The target is a putative fatty acid-binding protein from Anoplura.

Target sequence: MERYLNKKYRLVESENYDEYLKRTKVRLFFRKLEQIVRQTIKLYEKDGKYVFETYWPMVSVSAVFRPGISFDEQRIDGVHVKSIIEFKDNKMIHTQKVNDEETKFVREYSDKQIKTTITCGNVICHRMYARVYER

Starting minibinder sequence: MEDFEEIKEKLKKLLKKYKSVEVGNQRLYFIFDDDDDPESLAFAAVKLAFFLSDKDGKVSKEDVKEVIELIVKALKALQ

The predicted pose of the binder on its target:
């Protein structure tokens, strides 16, 4: 994972994401907004912890974590979830739990792209991010 | 009758009041680049409202009200 730190990747493809949002009961208003706004992600290390940053126009959210240690996280619709993030080779495995439901984000990093698979129940969503070079 | 730039400046002032908003392991902060379409403004305002409402300790009711008003104004620009 070290070679992929401090690099920005912008969302360029999203498949079946609306079904994932419906499955997790995200309200229609927020589902529409998320489909319109462009998302960029970055992962870096600071002060012995990892920081996963998500950028949208005008706003960003960072999440500070240690691999394997549970932390609190807000979903896009403000719902609180318990999250664990782990690394395996070039993959970032991010698990969110709320009530009795688990969502798993498997992010496979490469120099040019991140392939993300989101699984929640029987819903599978694919999102692809392309590397953005800094100015 | 506020235009989009006035709404954006009011939001910037409100965001600068907080500089950033930290809730648990997350931190919200704002980026004022050249992307300022109404949907992006609405999204940013909603995220601010969520973090302000979720913050441990007392939340300024006037700041939450102002964020709601900014969301309404931004949504009017979606027509």
């Amino acid at each position: 994972m070290e070679r992929y730190l401090n690099k920005k990747y912008r969302l360029v493809e999203s498949e079946n994401y609306d079904e994932y949002l419906k499955r997790t009961k995200v309200r229609l208003f927020f589902r529409k907004l998320e489909q319109i706004v462009r998302q960029t992600i970055k992962l870096y290390e600071k002060d012995g912890k990892y920081v996963f940053e998500t950028y949208w126009p005008m706003v960003s959210v960072s999440a500070v974590f240690r691999p394997g240690i549970s932390f609190d996280e807000q979903r896009i619709d403000g719902v609180h979830v318990k999250s664990i993030i782990e690394f395996k080779d070039n993959k970032m495995i991010h698990t969110q739990k709320v009530n009795d439901e688990e969502t798993k984000f498997v992010r496979e990093y490469s120099d040019k792209q991140i392939k993300t698979t989101i699984t929640c129940g029987n819903v599978i969503c694919h999102r692809m991010y392309a590397r953005v070079y800094e100015r | 009758m506020e235009d989009f730039e006035e709404i954006k400046e009011k939001l910037k002032k409100l965001l600068k009041k907080y500089k950033s908003v930290e809730v648990g392991n997350q931190r919200l902060y704002f980026i004022f680049d050249d992307d300022d379409d109404p949907e992006s403004l609405a999204f940013a305002a909603v995220k601010l409202a969520f973090f302000l409402s979720d913050k441990d300790g007392k939340v300024s009711k006037e700041d939450v009200k102002e964020v709601i008003e900014l969301i309404v104004k931004a949504l009017k620009a979606l027509q």

All structures and changes in binding described here are computational predictions, unconfirmed by measurement.

When F30D, F32M and F51T are introduced into the starting design, predicted binding is greatly weakened, and no reliable pose emerges. In the starting complex, the binder's strand residue F30 rests on target V59, its loop residue F32 grazes M58, and F51 in its second helix covers target V61 and Q74. Trading aromatic rings for a charge and a small polar group probably strips hydrophobic cover from these valines.

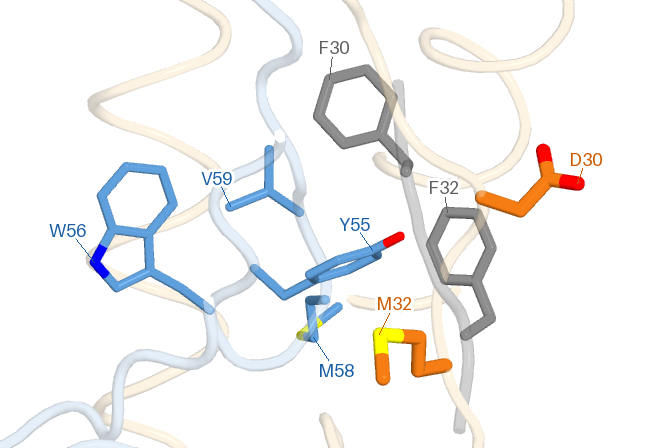
F30D and F32M, overlaid on the earlier pose near target W56, M58 and V59, with old side chains gray, new ones orange and target residues blue. Dashes in these pictures mark polar contacts in a single prediction; the description keeps to bonds found in a majority of the models.

The binder with Q26H and F43V is predicted to fall far short of the starting design, with no convincing placement. Binder Q26, on the strand, lies against target V61, A63 and E73 and hydrogen-bonds to the backbone of Q74. Binder F43, on the second helix, spans target L33, V37, W56, V59 and I76. Histidine may not reproduce glutamine's bond, and valine is probably too short for that hydrophobic patch.

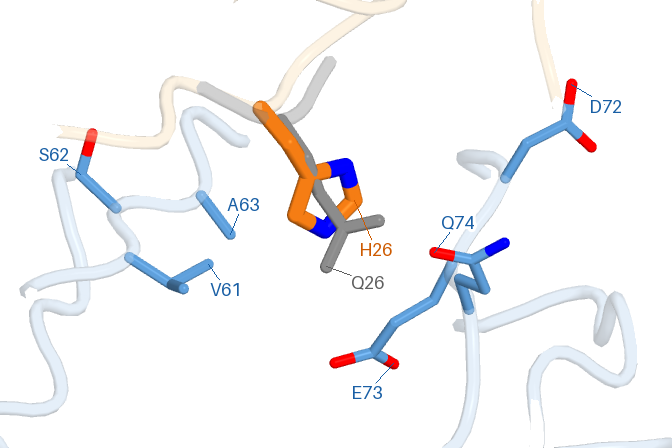
Q26H beside target V61, A63, E73 and Q74.

If Q26I, F43V and F50S are made, binding is likely to be much poorer, and the pose is again uncertain. Isoleucine has no side-chain group to bond with the target's Q74 backbone, while serine removes the ring that sits against target F30, D77 and G78. Since F43V also recurs, the cause cannot be assigned to one position.

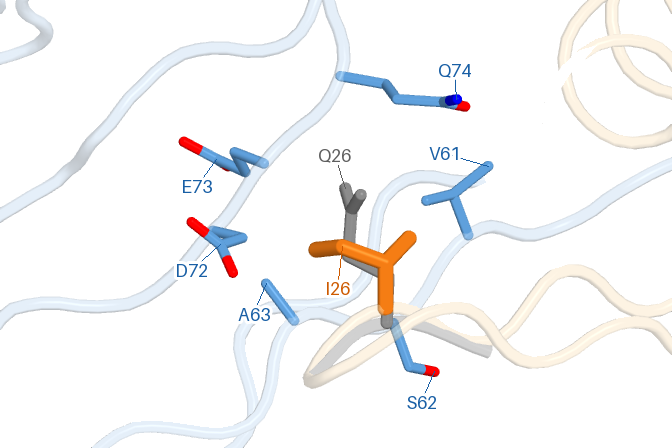
Q26I near target V61, A63, E73 and Q74.

With Y29Q, F43I, V46M and F50E, the binder is predicted to grip the target less well. Binder Q29 keeps the backbone bond to target S60 but loses tyrosine's bond to E53. I43 still meets target L33, V37 and W56, but no longer V59 or I76. M46 extends from target F30 to L33 and E34, and binder K47 gains a salt bridge with E34. However, E50 gives up the ring's packing and brings a negative charge near that same target glutamate, while binder F51 and D54 lose contacts with Q74. Repulsion and lost packing plausibly outweigh the gains.

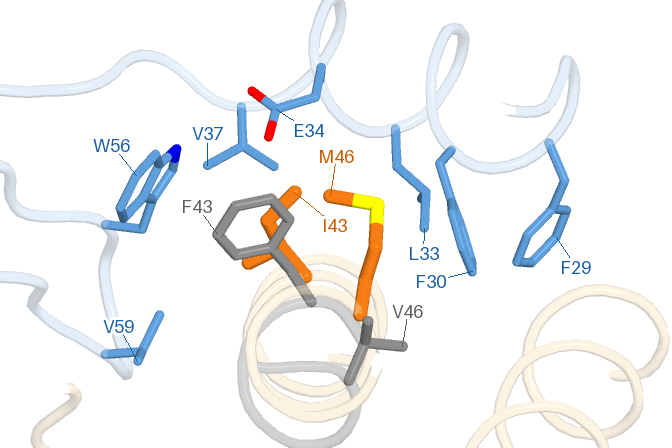
F43I and V46M among target F30, L33, E34, V37 and W56.

When N25L, Q26N, K47F and F50T are introduced, modelled binding drops sharply and no dependable complex forms. The binder's loop residue N25 normally hydrogen-bonds to the target's V64 backbone and leans on F71, while binder K47 only brushes target V59, R75 and I76. The shorter N26 may not reach target Q74, F47 may crowd the interface, and T50 offers less surface than a ring.

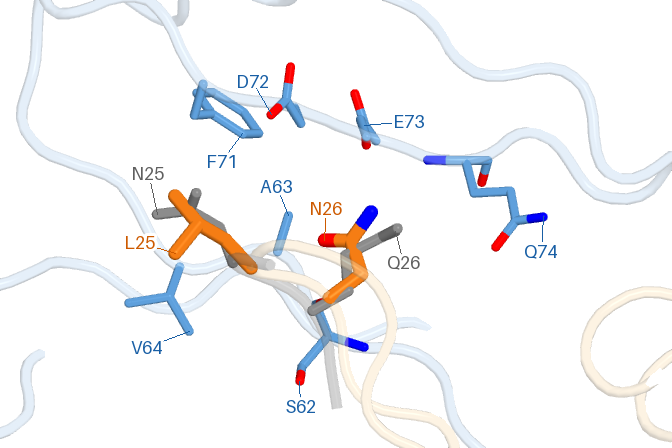
Q26N and N25L near target V64, F71, E73 and Q74.

The binder with Q26D, F43R, V46P and F50Y is expected to underperform the starting design by a wide margin, and its position is unresolved. Aspartate puts a negative charge near target E73, and arginine puts a positive one into the hydrophobic patch around W56. Proline replaces a valine that touches target F30 and probably distorts the binder's second helix. These liabilities obscure any effect of the tyrosine.

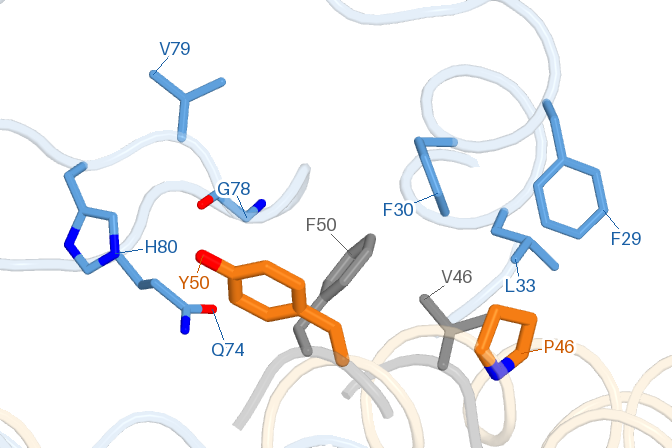
F50Y and V46P, overlaid on the earlier pose near target F29, F30, L33 and G78.

If Q26N and L28H are made, binding is likely to be far poorer, with no trustworthy pose. Binder L28 lies on target V59, so histidine makes a nonpolar contact more polar. Asparagine retains the amide of binder Q26 but shortens its reach, which may break the bond to the target's Q74 backbone.

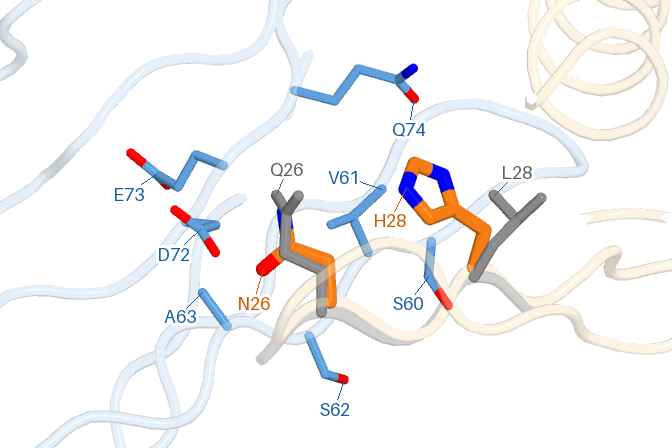
Q26N and L28H alongside target S60, V61, A63 and Q74.

With Y29R, I31T and A44G, the predicted grip is about the same, and the starting design stays in place. Binder R29 turns the hydrogen bond with target E53 into a salt bridge. T31 loses isoleucine's packing on target Y55 and M58, and G44 scarcely reaches V59. The backbone bonds from binder 29 and 31 to target S60 and M58 survive, suggesting that strand pairing can tolerate these side-chain changes.

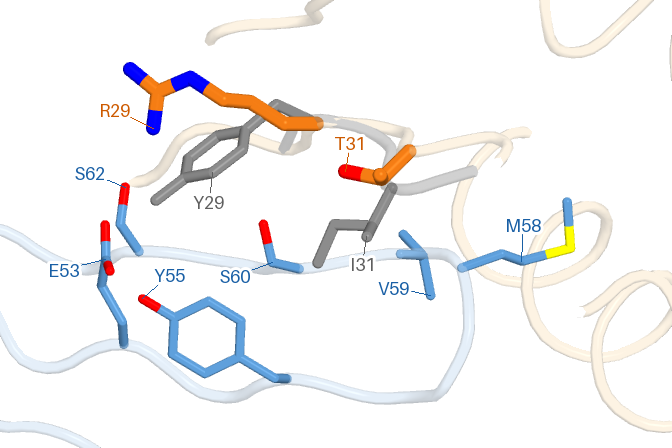
Y29R and I31T near target E53, Y55, M58 and S60.

When F43H and F50Y are introduced, predicted binding is essentially unchanged, and neither is kept. Binder H43 holds on to target L33, V37 and W56, exchanges V59 and I76 for F30 and E34, and hydrogen-bonds to E34. Y50 stays on target F30 and D77 and bonds to the backbone of target R27. Binder K47 gains a salt bridge with E34, while binder D54 loses its bond to H80. Both replacements are flat rings, which may preserve enough of the original fit.

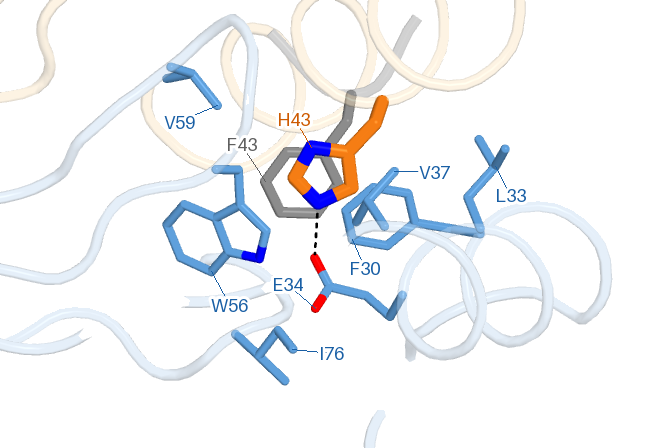
F43H among target F30, L33, E34, V37 and W56.

The binder with R27H, I31L, F43Y and K47L is predicted to do far worse than the starting design and finds no clear pose. Binder R27 and I31 pair through their backbones with target S62 and M58, and the new side chains might disturb that strand. Tyrosine adds a hydroxyl to the patch around target W56, and L47 removes a nearby charge. The old contacts do not single out a cause.

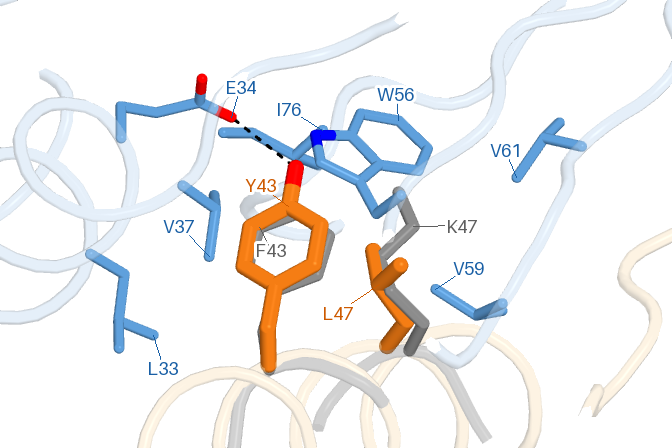
F43Y and K47L near target L33, V37, W56, V59 and I76.

If Y29F, A44L and F51V are made, binding is likely to be much poorer, and the complex cannot be placed reliably. F29 in the binder lacks the hydroxyl that bonds to target E53, though Y29Q lost that bond and still docked. More plausibly, leucine overfills the space between binder position 44 and target V59, or V51 leaves target V61 and Q74 uncovered.

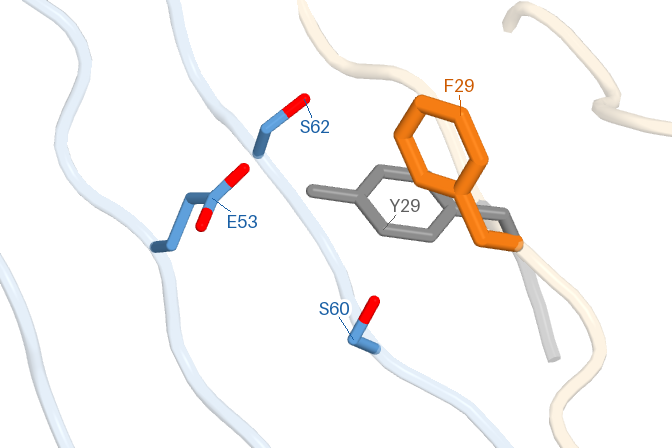
Y29F beside target E53, S60 and S62.

With E39N and F50I, the modelled grip is about the same, so the starting design remains the best so far. Binder N39 touches target I36 as glutamate did. I50 keeps target F30 but lets go of D77 and G78. Binder V46 picks up target L33, and binder F51 loses Q74. Position 50 apparently can manage without a ring when a hydrophobic side chain remains.

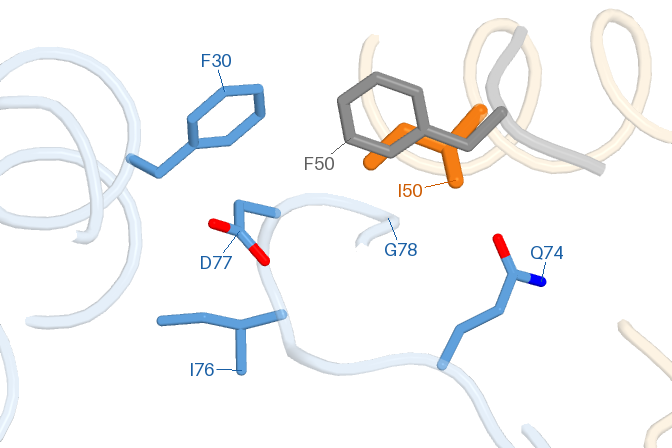
F50I near target F30, D77 and G78.

When N25K and L75E are introduced, predicted binding improves, and both are carried forward. Binder K25 retains the backbone pairing with target V64 and the contact with F71, although it loses asparagine's extra bond and approaches the like-charged target K49. E75, in the binder's third helix, still lies on target F29 and adds a salt bridge with target R27. Binder D36, E39 and A42 also gain contacts with target M58, L33 and F29, respectively. The charge pair is a plausible source of the gain, but is not tested alone.

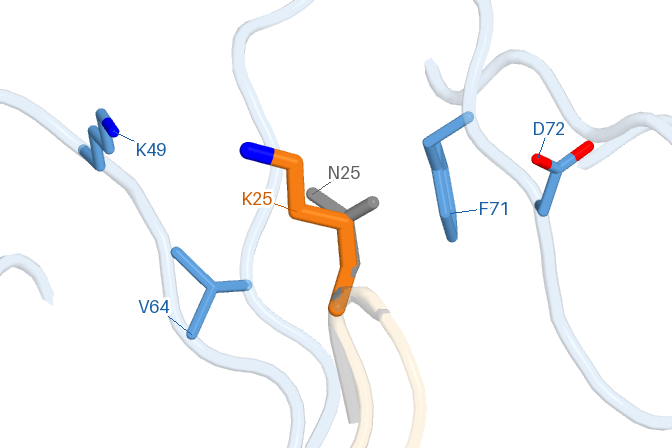
N25K near target K49, V64 and F71.

The binder with I31Q and F50Y is predicted to underperform the best design so far. Binder Q31 keeps its pairing with target M58 and adds packing on V59 and hydrogen bonds to S60 and the W56 backbone. Y50 preserves the contacts with target Q74, D77 and G78 and adds F30. These extra contacts do not explain the decline, though burying polar groups can cost more than their new bonds repay.

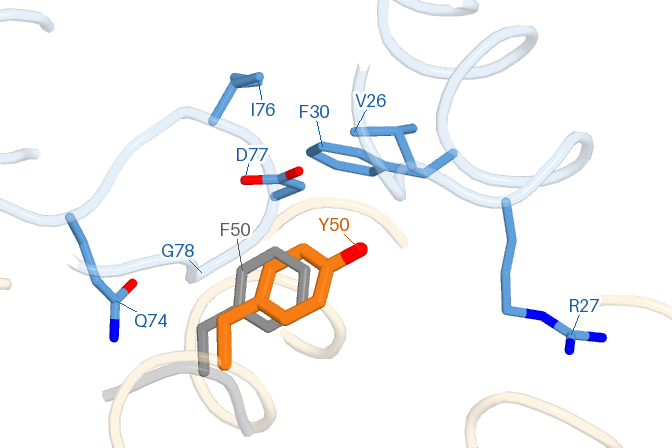
F50Y among target F30, Q74, D77 and G78.

If K25P, S40V, A49Y and D54A are made, binding is likely to be better, and this becomes the best design so far. Binder P25 removes the charge near target K49, keeps the V64 backbone bond and packs against D72 as well as F71. V40 presents a nonpolar side chain to target P57 and M58, where serine sat. Y49 makes no lasting target contact, and A54 gives up hydrogen bonds to target Q74 and H80. Binder L28 and F43 also leave target V59. Relieved repulsion, a stiffer loop and a better hydrophobic match may together offset the losses.

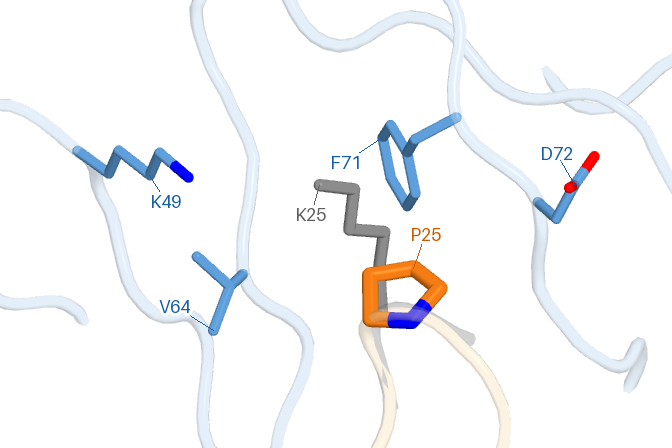
K25P near target K49, V64, F71 and D72.

With K12F, Y29K and V46I, the binder is predicted to grip the target better, and all three are kept. F12 brings the binder's first helix onto target M58, where lysine had no steady contact. K29 maintains the same backbone bond to target S60, and I46 reaches target F29 as well as F30. The salt bridge between binder E75 and target R27, which had lapsed, returns, while binder A42 leaves L33. Added hydrophobic coverage probably contributes.

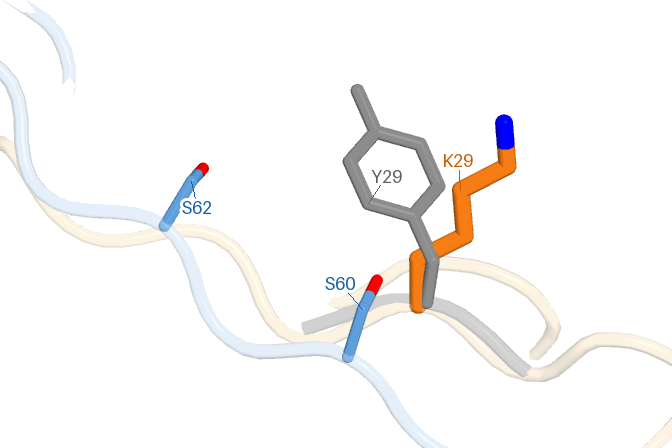
Y29K beside target S60 and S62.

When D36E and K47L are introduced into the best design so far, predicted binding weakens, and both are dropped. The binder's loop residue E36 gains a contact with target M58. L47 keeps lysine's packing on target W56 and V59 and adds F30. The contacts do not account for the loss, although leucine cannot make the salt bridge with target E34 that lysine formed in some earlier designs.

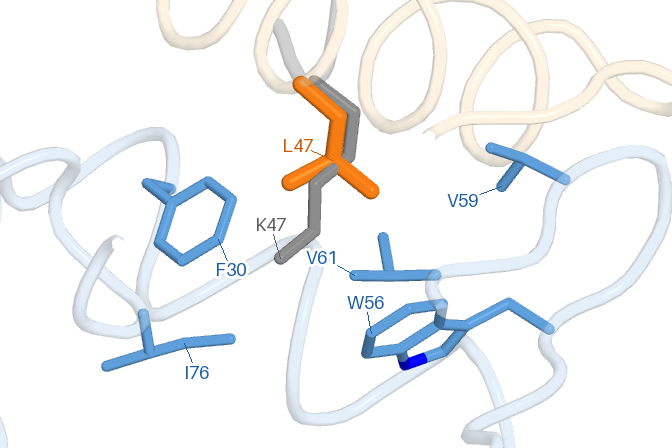
K47L among target F30, W56 and V59.

The best design overall carries K12F, N25P, Y29K, S40V, V46I, A49Y, D54A and L75E. It is predicted to bind far better than the starting design, with a confidently modelled interface.

Final sequence: MEDFEEIKEKLFKLLKKYKSVEVGPQRLKFIFDDDDDPEVLAFAAIKLYFFLSAKDGKVSKEDVKEVIELIVKAEKALQ

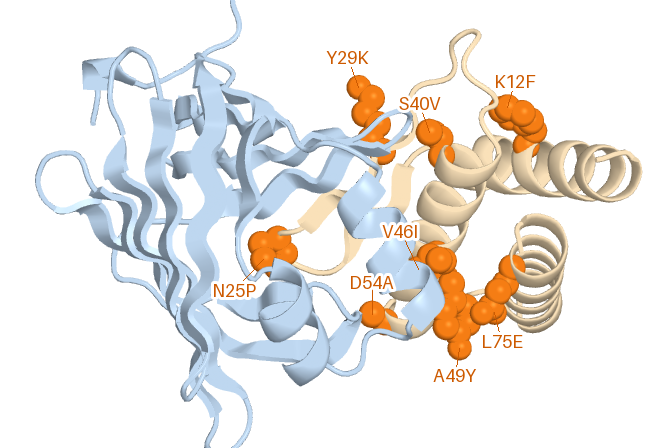
The final complex, with the target pale blue, the binder pale orange and side chains that differ from the start as orange spheres.

The predictions favor a binder that pairs a strand with the target and lays a hydrophobic helix alongside it. Binder positions 25, 27, 29 and 31 make backbone bonds to target V64, S62, S60 and M58. Proline suits position 25, and position 29 accepts lysine or arginine. Binder Q26, bonded to the target's Q74 backbone, appears worth keeping: every design replacing it loses its pose, though none changes it alone.

On the helix, the models favor a ring at binder 43, phenylalanine or possibly histidine, against target L33, V37 and W56. They also favor isoleucine at 46 against target F29 and F30, a sizeable hydrophobic residue at 50, phenylalanine at 51 over target V61, a small residue at 44 and lysine at 47. Around the edges, the preferred design has binder F12 and V40 on target M58, binder F30 on V59, and binder E75 paired with target R27.

The predictions argue against small or charged residues at binder 43 and 50, proline within the helix, and like charges near target E34 or K49. Because substitutions were always combined, these preferences are inferences, and extra contacts alone do not ensure better predicted binding.